Scientist: The target is the DNA/RNA-binding protein Alba from Nitrososphaerota: MSNESRNTIFIGKKPLMAYVTSTLIQLANLPTVYIKARGMSIGHAVDVAQIVARKTENAGYSIGEIKIGSESLESQDGRTRNVSTIEIEVKRNN

The starting design is an 83-residue minibinder: SFRRGRRRVLLAFRDAAEKYATSPPAFLREGKRIRGSLSDPDLRRVASLLILIIETFHEASGSPEEFERGARRMHDELSVAAQ

Predicted structure:
């Protein structure tokens, strides 16, 4: 359906190293993965991306495009709010 | 072909993850043995990344149980990736 499900890591409440490990596993299979987060998790996404990039530099991977944005989330009471978003590309260089 | 070679490497590490889930040193030794058996530099790069994964969850694990869970996750994800 969406290629977000196979090549995307959504950052939530797990420890940072759990996300680092998952990202590395996806990089063993795919040449490009995306690390995504919203709101308060954005800083954690940056941390995960930087750790992955450092660990994989000698294997030929690097940070690619970084996109920031906003999305509307609907709360349980039907109201909407905007939250900041980030998408960080980690890609094989060649 | 590179894709068939990559599949074989992924399956070899999948099997190693199951066999050595309780011994980080044995898992790392097997990973290095697999890499040493490869002549194709692109396949060696894949093996090096897989070794890095083992090292990463070994460093991140605070207990043998956490390492074993990491190895099982690796096994399951490699099973999917090798299809």
């Amino acid at each position: 359906m969406s290629n977000e499900s196979r090549n995307t890591i959504f950052i939530g409440k797990k420890p940072l190293m759990a996300y680092v490990t998952s990202t590395l596993i996806q990089l063993a299979n795919l040449p490009t993965v995306y690390i995504k987060a919203r709101g308060m998790s954005i800083g954690h996404a940056v941390d995960v991306a930087q750790i992955v990039a450092r660990k994989t530099e000698n294997a030929g991977y690097s940070i690619g495009e970084i996109k920031i944005g906003s999305e509307s989330l609907e709360s349980q009471d039907g109201r909407t709010r905007n939250v900041s978003t980030i998408e960080i590309e980690v890609k094989r260089n060649n | 072909s590179f894709r068939r070679g990559r599949r074989r490497v992924l399956l070899a590490f999948r099997d190693a993850a199951e066999k050595y889930a309780t011994s980080p040193p044995a898992f790392l030794r097997e990973g290095k043995r697999i890499r040493g058996s490869l002549s194709d530099p692109d396949l060696r790069r894949v093996a090096s990344l897989l070794i890095l994964i083992i090292e990463t969850f070994h460093e991140a694990s605070g207990s043998p149980e956490e390492f074993e869970r990491g190895a099982r996750r690796m096994h399951d994800e490699l099973s999917v990736a090798a299809q």

Where does it sit on the target?

Colleague: On a mostly helical surface that includes Alba's T21, L24, I25, L27, A28 and N29, along with K55, T56 and the strand residues Y61 and R92. The binder's helix 3 lies across this site, with further contacts from helices 1 and 4. The structures are computed and nothing is measured, so every effect on binding is a prediction.

Scientist: Call the best design so far the template. What does R45->I/L49->K do to it?

Colleague: That mutant is predicted to be severely damaging. In the template's helix 3, L49 rests against Alba's L27, A28 and Y61, while R45 lies near the like-charged target R92. The mutant cannot be placed reliably, so its contacts are unknown. Burying lysine's charge in a hydrophobic patch is a plausible cause, though the two mutations are not separated.

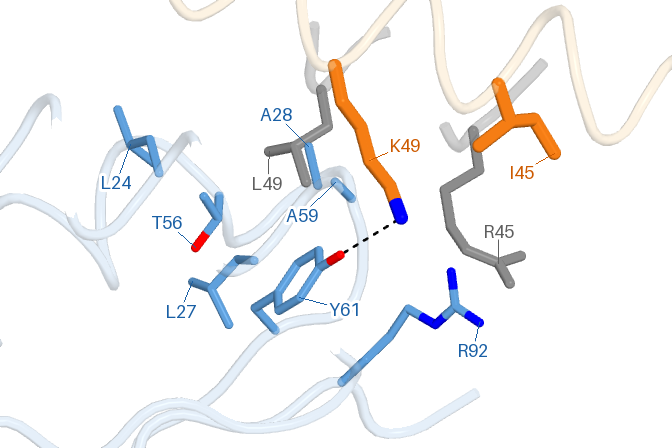
R45->I/L49->K near target L27, A28, Y61 and R92, with old side chains gray, new ones orange and target residues blue. Only one of the repeated predictions is pictured each time, with dashes for its possible hydrogen bonds; only those that persist from model to model count as bonds in the text.

Scientist: What about R6->Q/L78->I?

Colleague: The modelled interface improves, and this becomes the template. In helix 1, binder R6 hydrogen-bonds to target N29, including its backbone. Glutamine bonds to the backbones of both A28 and N29 and lies against N29, so its shorter, neutral side chain may fit this helix end better. In helix 4, I78 grazes target I25, where leucine has no lasting contact. Either mutation could contribute.

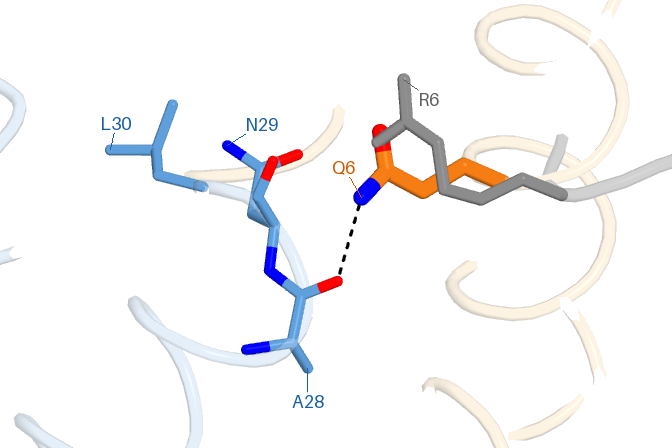
R6->Q beside target A28, N29 and L30.

Scientist: How does L49->G/R73->N fare?

Colleague: It scores far below the template. Glycine gives up the leucine's packing against target L27, A28, T56 and Y61, and it also tends to destabilize helices. Binder position 73 stays peripheral, brushing target A18 before and both A18 and T21 after. Other contacts shift too, but the missing leucine is the likelier cause.

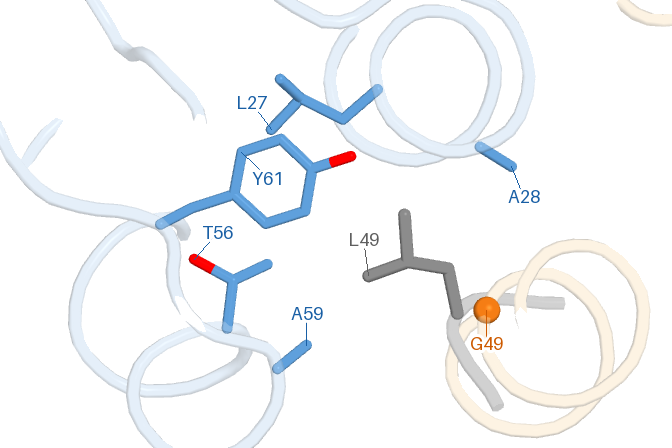
L49->G facing target L27, A28, T56 and Y61.

Scientist: And M74->L/E77->Q, both in helix 4?

Colleague: The pair is expected to reduce affinity. L74 sits more fully against target I25 than methionine does. Q77 also meets I25, but loses the glutamate's hydrogen bond and packing with target S22, and binder L10 and A81 lose interactions with target N29. A carboxylate may be a better partner for the serine than an amide is.

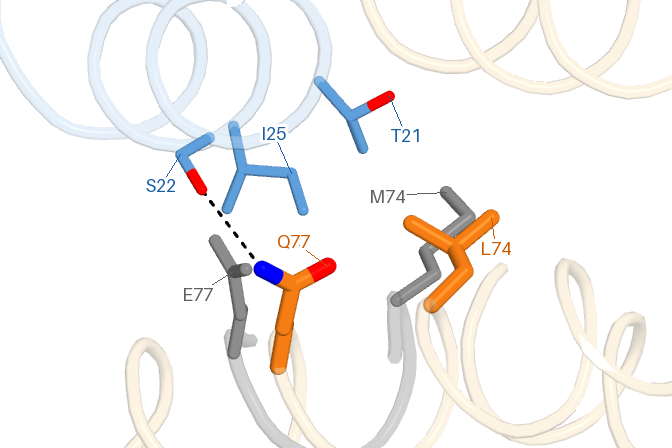
M74->L/E77->Q near target T21, S22 and I25.

Scientist: What happens with L52->Y/E77->I?

Colleague: The modelled interface deteriorates sharply. In the template, L52 lies against target L24 and K55, and E77 hydrogen-bonds to target S22. The mutant has no dependable placement to inspect. Tyrosine might crowd the leucine's space, and an isoleucine side chain cannot hydrogen-bond, but neither explanation is established.

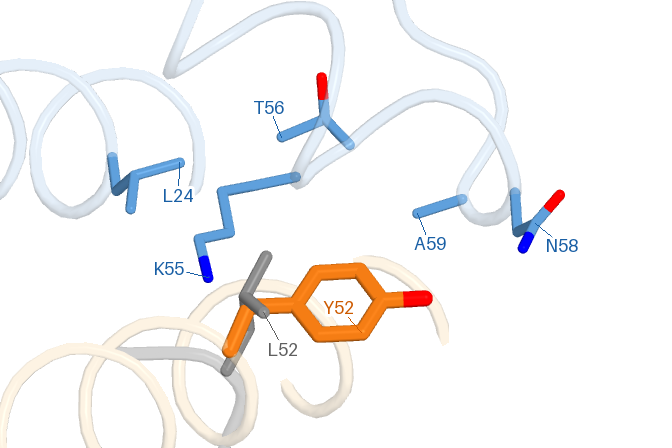
L52->Y among target L24, K55, T56 and A59.

Scientist: Suppose the mutations are E59->I/A81->K.

Colleague: They are predicted to be strongly deleterious. Binder E59 has only a glancing contact with target K55 in this template, and isoleucine has none that persists. Binder K81 keeps the alanine's backbone hydrogen bond to target N29, adds one to target R6, and leans on Q26 instead of N29. Removing a negative charge near K55 and adding a positive one near Alba's R6 may both cost something, though the contacts alone do not explain so large a drop.

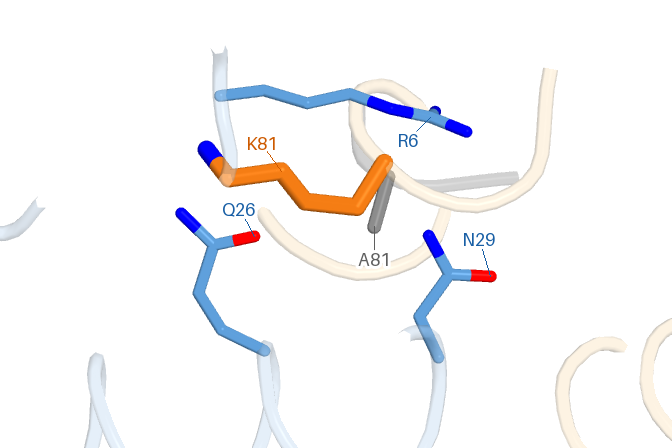
A81->K near target R6, Q26 and N29.

Scientist: What does V46->Y/I53->W do in helix 3?

Colleague: It is expected to reduce affinity greatly. Y46 retains the valine's contact with target A28 and adds a hydrogen bond to R92. W53 keeps the isoleucine's contact with target L24, but exchanges I25 for packing and a hydrogen bond at T21. The large rings may keep the helices from settling together, at a cost the new bonds do not repay.

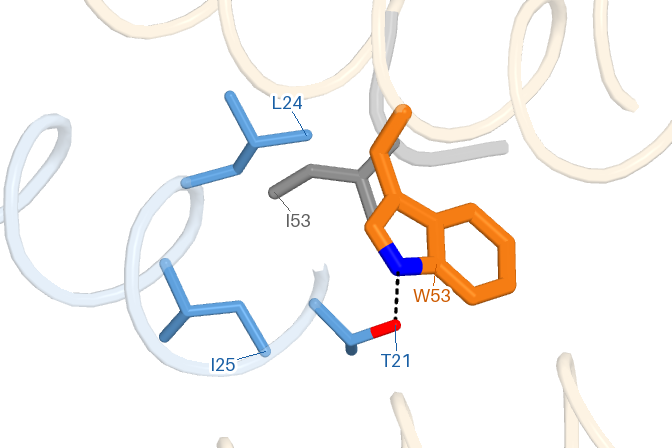
I53->W facing target T21, L24 and I25.

Scientist: And F57->V by itself?

Colleague: It is predicted to be beneficial, and it is carried into the template. F57, in helix 3, has no consistent contact in the outgoing template, whereas valine lightly touches target T21. Binder M74 also settles against target I25. The direct contact is so light that the gain may come from removing bulk and letting neighbours fit better.

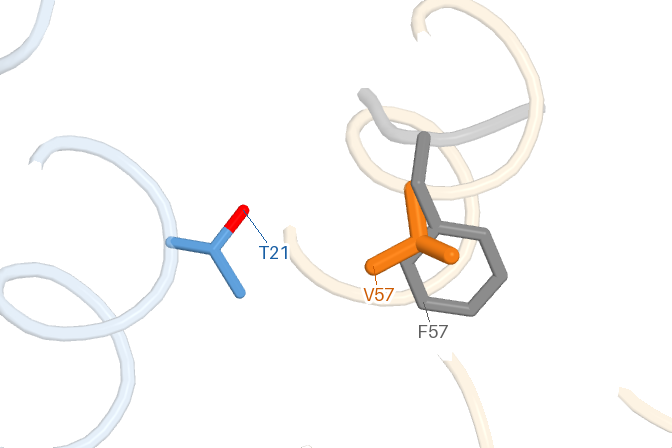
F57->V beside target T21.

Scientist: What is the effect of Q6->E in the binder?

Colleague: That mutant scores below the template. The hydrogen bonds to the backbones of target A28 and N29 disappear, leaving a faint contact with N29. Glutamine can donate hydrogen bonds to backbone carbonyls, while the similarly sized glutamate cannot, which probably explains the loss. Packing also rearranges elsewhere, with binder L10, L50 and L52 losing contacts as F2, T56 and R73 gain them.

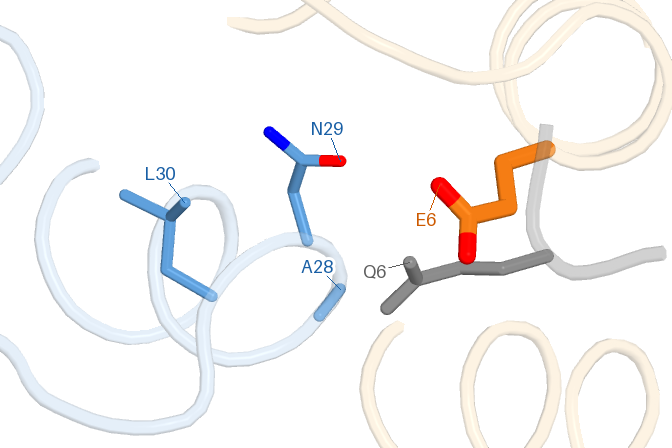
Q6->E beside target A28, N29 and L30.

Scientist: How about R45->F/Q83->Y?

Colleague: It is predicted to be deleterious. Binder R45 lies against target R92 despite their like charges, and phenylalanine removes that repulsion while contacting A59, Y61 and R92. The binder's terminal residue 83 only skims target R6 in either form. These contacts look favorable or unchanged, so they do not account for the result.

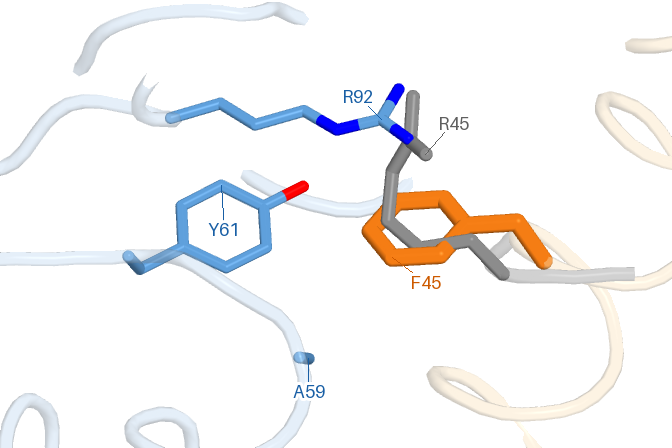
R45->F near target A59, Y61 and R92.

Scientist: Where does E59->D/E77->I stand?

Colleague: It scores far below the template. Binder E59 forms a salt bridge with target K55 here, and aspartate loses it, presumably because it is too short. Binder I77 covers target T21, S22 and I25 but lacks the glutamate's hydrogen bond to S22. Extra packing, there and elsewhere, apparently cannot replace the polar interactions.

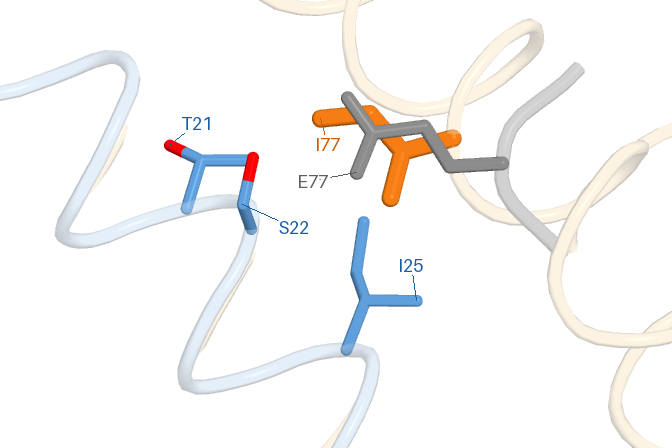
E77->I against target T21, S22 and I25.

Scientist: What comes of V57->H/E77->M?

Colleague: A large loss of affinity is expected. H57 engages target T21 more closely than valine does and hydrogen-bonds to it. M77 still meets target S22 and I25, but without the hydrogen bond, and binder M74 no longer rests on I25. The lost bond, the return of a ring at position 57, or both could be responsible.

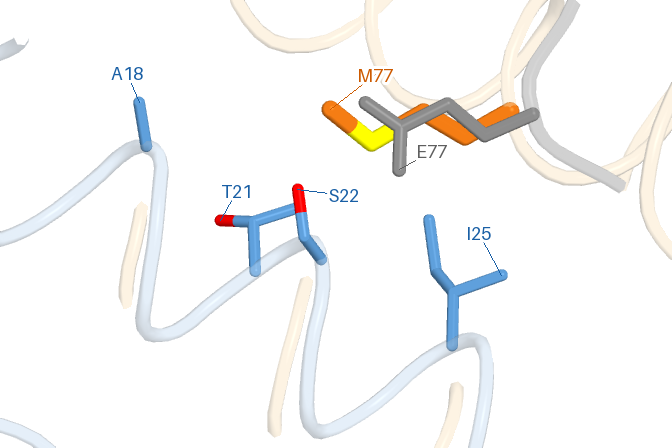
E77->M near target A18, T21, S22 and I25.

Scientist: And L50->E/E77->L?

Colleague: The pair is predicted to be highly damaging. Binder L50, in helix 3, nestles against target A28, which glutamate hardly reaches. L77 keeps contact with target I25 but loses S22 altogether, and binder M74's packing against I25 goes too. The likely problem is a charge facing nonpolar surface together with a nonpolar group facing a hydroxyl.

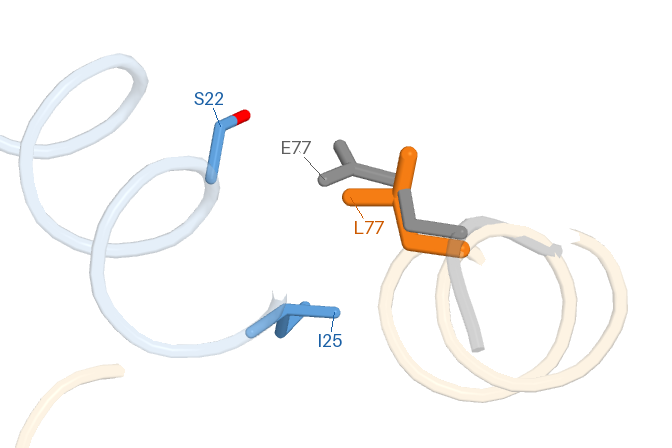
E77->L beside target S22 and I25.

Scientist: What about R73->D/V80->A in helix 4?

Colleague: It is predicted to be neutral, so the template stays. Neither arginine nor aspartate at binder position 73 holds a contact with Alba, and alanine gives up only the valine's slight touch on target R6. These positions seem peripheral enough to accept a charge reversal and a smaller side chain.

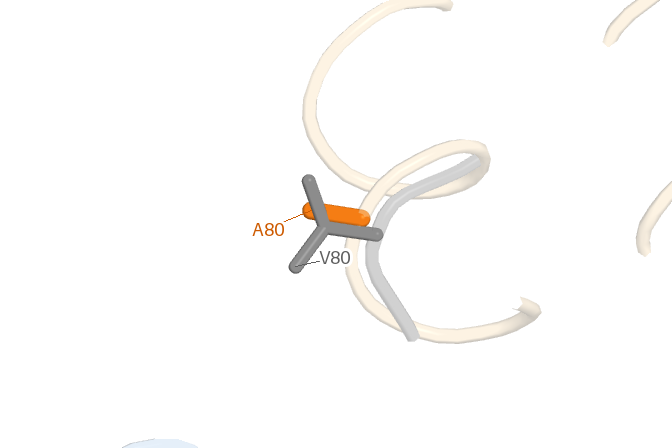
V80->A, with no target residue close enough to be drawn.

Scientist: How does S48->T/I53->A compare?

Colleague: It is expected to enhance affinity, and both mutations enter the template. T48 just reaches target A59, where serine makes no regular contact. A53 keeps target L24 and gives up I25, which binder L50 now meets. Binder L52 shifts from target K55 to T56, and the binder's own T56 gains target M17. A small residue at 53 may let helix 3 seat more closely, consistent with the tryptophan mutant, though neither substitution is tested alone.

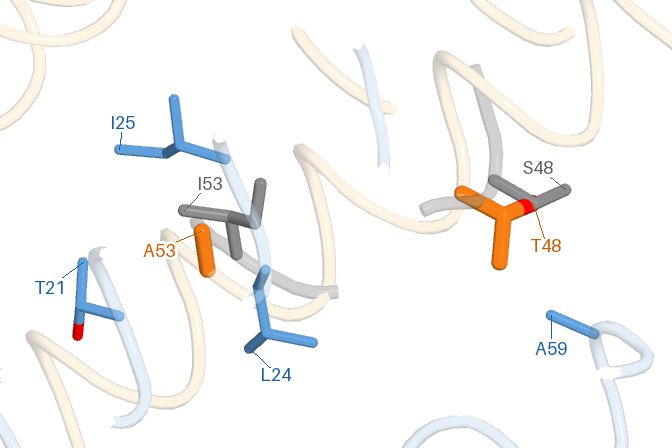
S48->T/I53->A with target T21, L24, I25 and A59.

Scientist: And V46->I/A60->I?

Colleague: The pair is predicted to be tolerated, with no clear gain, and is not carried forward. Binder position 46 still contacts target A28, and position 60 still contacts M17. Meanwhile binder T56 loses its packing with target M17 and V20, and V57 with T21. The larger side chains reach no new partners.

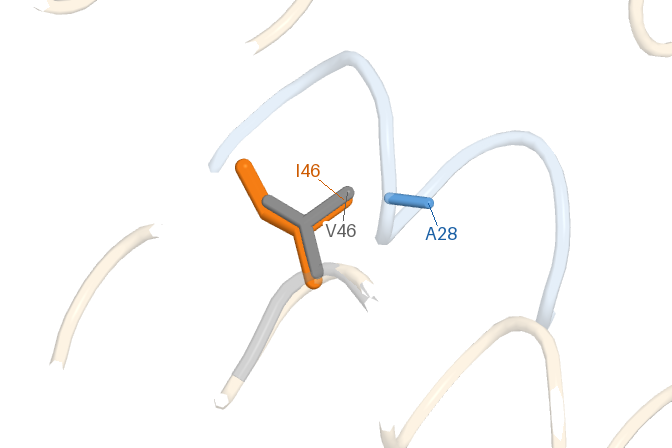
V46->I beside target A28.

Scientist: Which design is best overall?

Colleague: The one carrying R6->Q/S48->T/I53->A/F57->V/L78->I. It scores far above the start, and its interface is predicted with confidence. Its sequence is: SFRRGQRRVLLAFRDAAEKYATSPPAFLREGKRIRGSLSDPDLRRVATLLILAIETVHEASGSPEEFERGARRMHDEISVAAQ

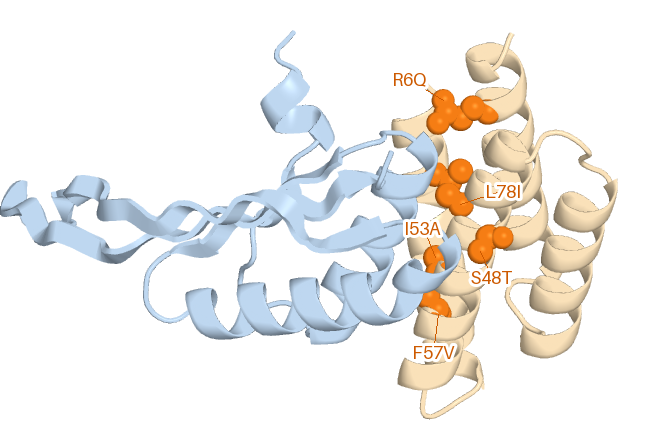
The whole final complex, with the target pale blue, the binder pale orange and side chains that differ from the start as orange spheres.

Scientist: So what does this target want from a binder?

Colleague: The predictions favor a hydrophobic centre of modestly sized side chains. Binder L49, L50 and L52 cover the patch around target L24, I25, L27, A28 and Y61, while M74 and I78 flank I25. Compact residues are favored facing target T21 and L24: valine at 57 and, less certainly, alanine at 53.

Around that centre, they favor specific polar partners: a neutral hydrogen-bond donor at binder position 6 for the backbone of target A28 and N29, glutamate at 59 for K55, and glutamate at 77 for S22. Every mutant replacing either glutamate scores lower, although each also carries another mutation.

They argue against charge or glycine at binder position 49, charge at 50, and bulky rings at 52, 53 or 57. They also favor keeping R45 despite its like-charged neighbour. Added contacts alone are a poor guide here, since several mutants gain packing or hydrogen bonds and are still predicted to bind more weakly.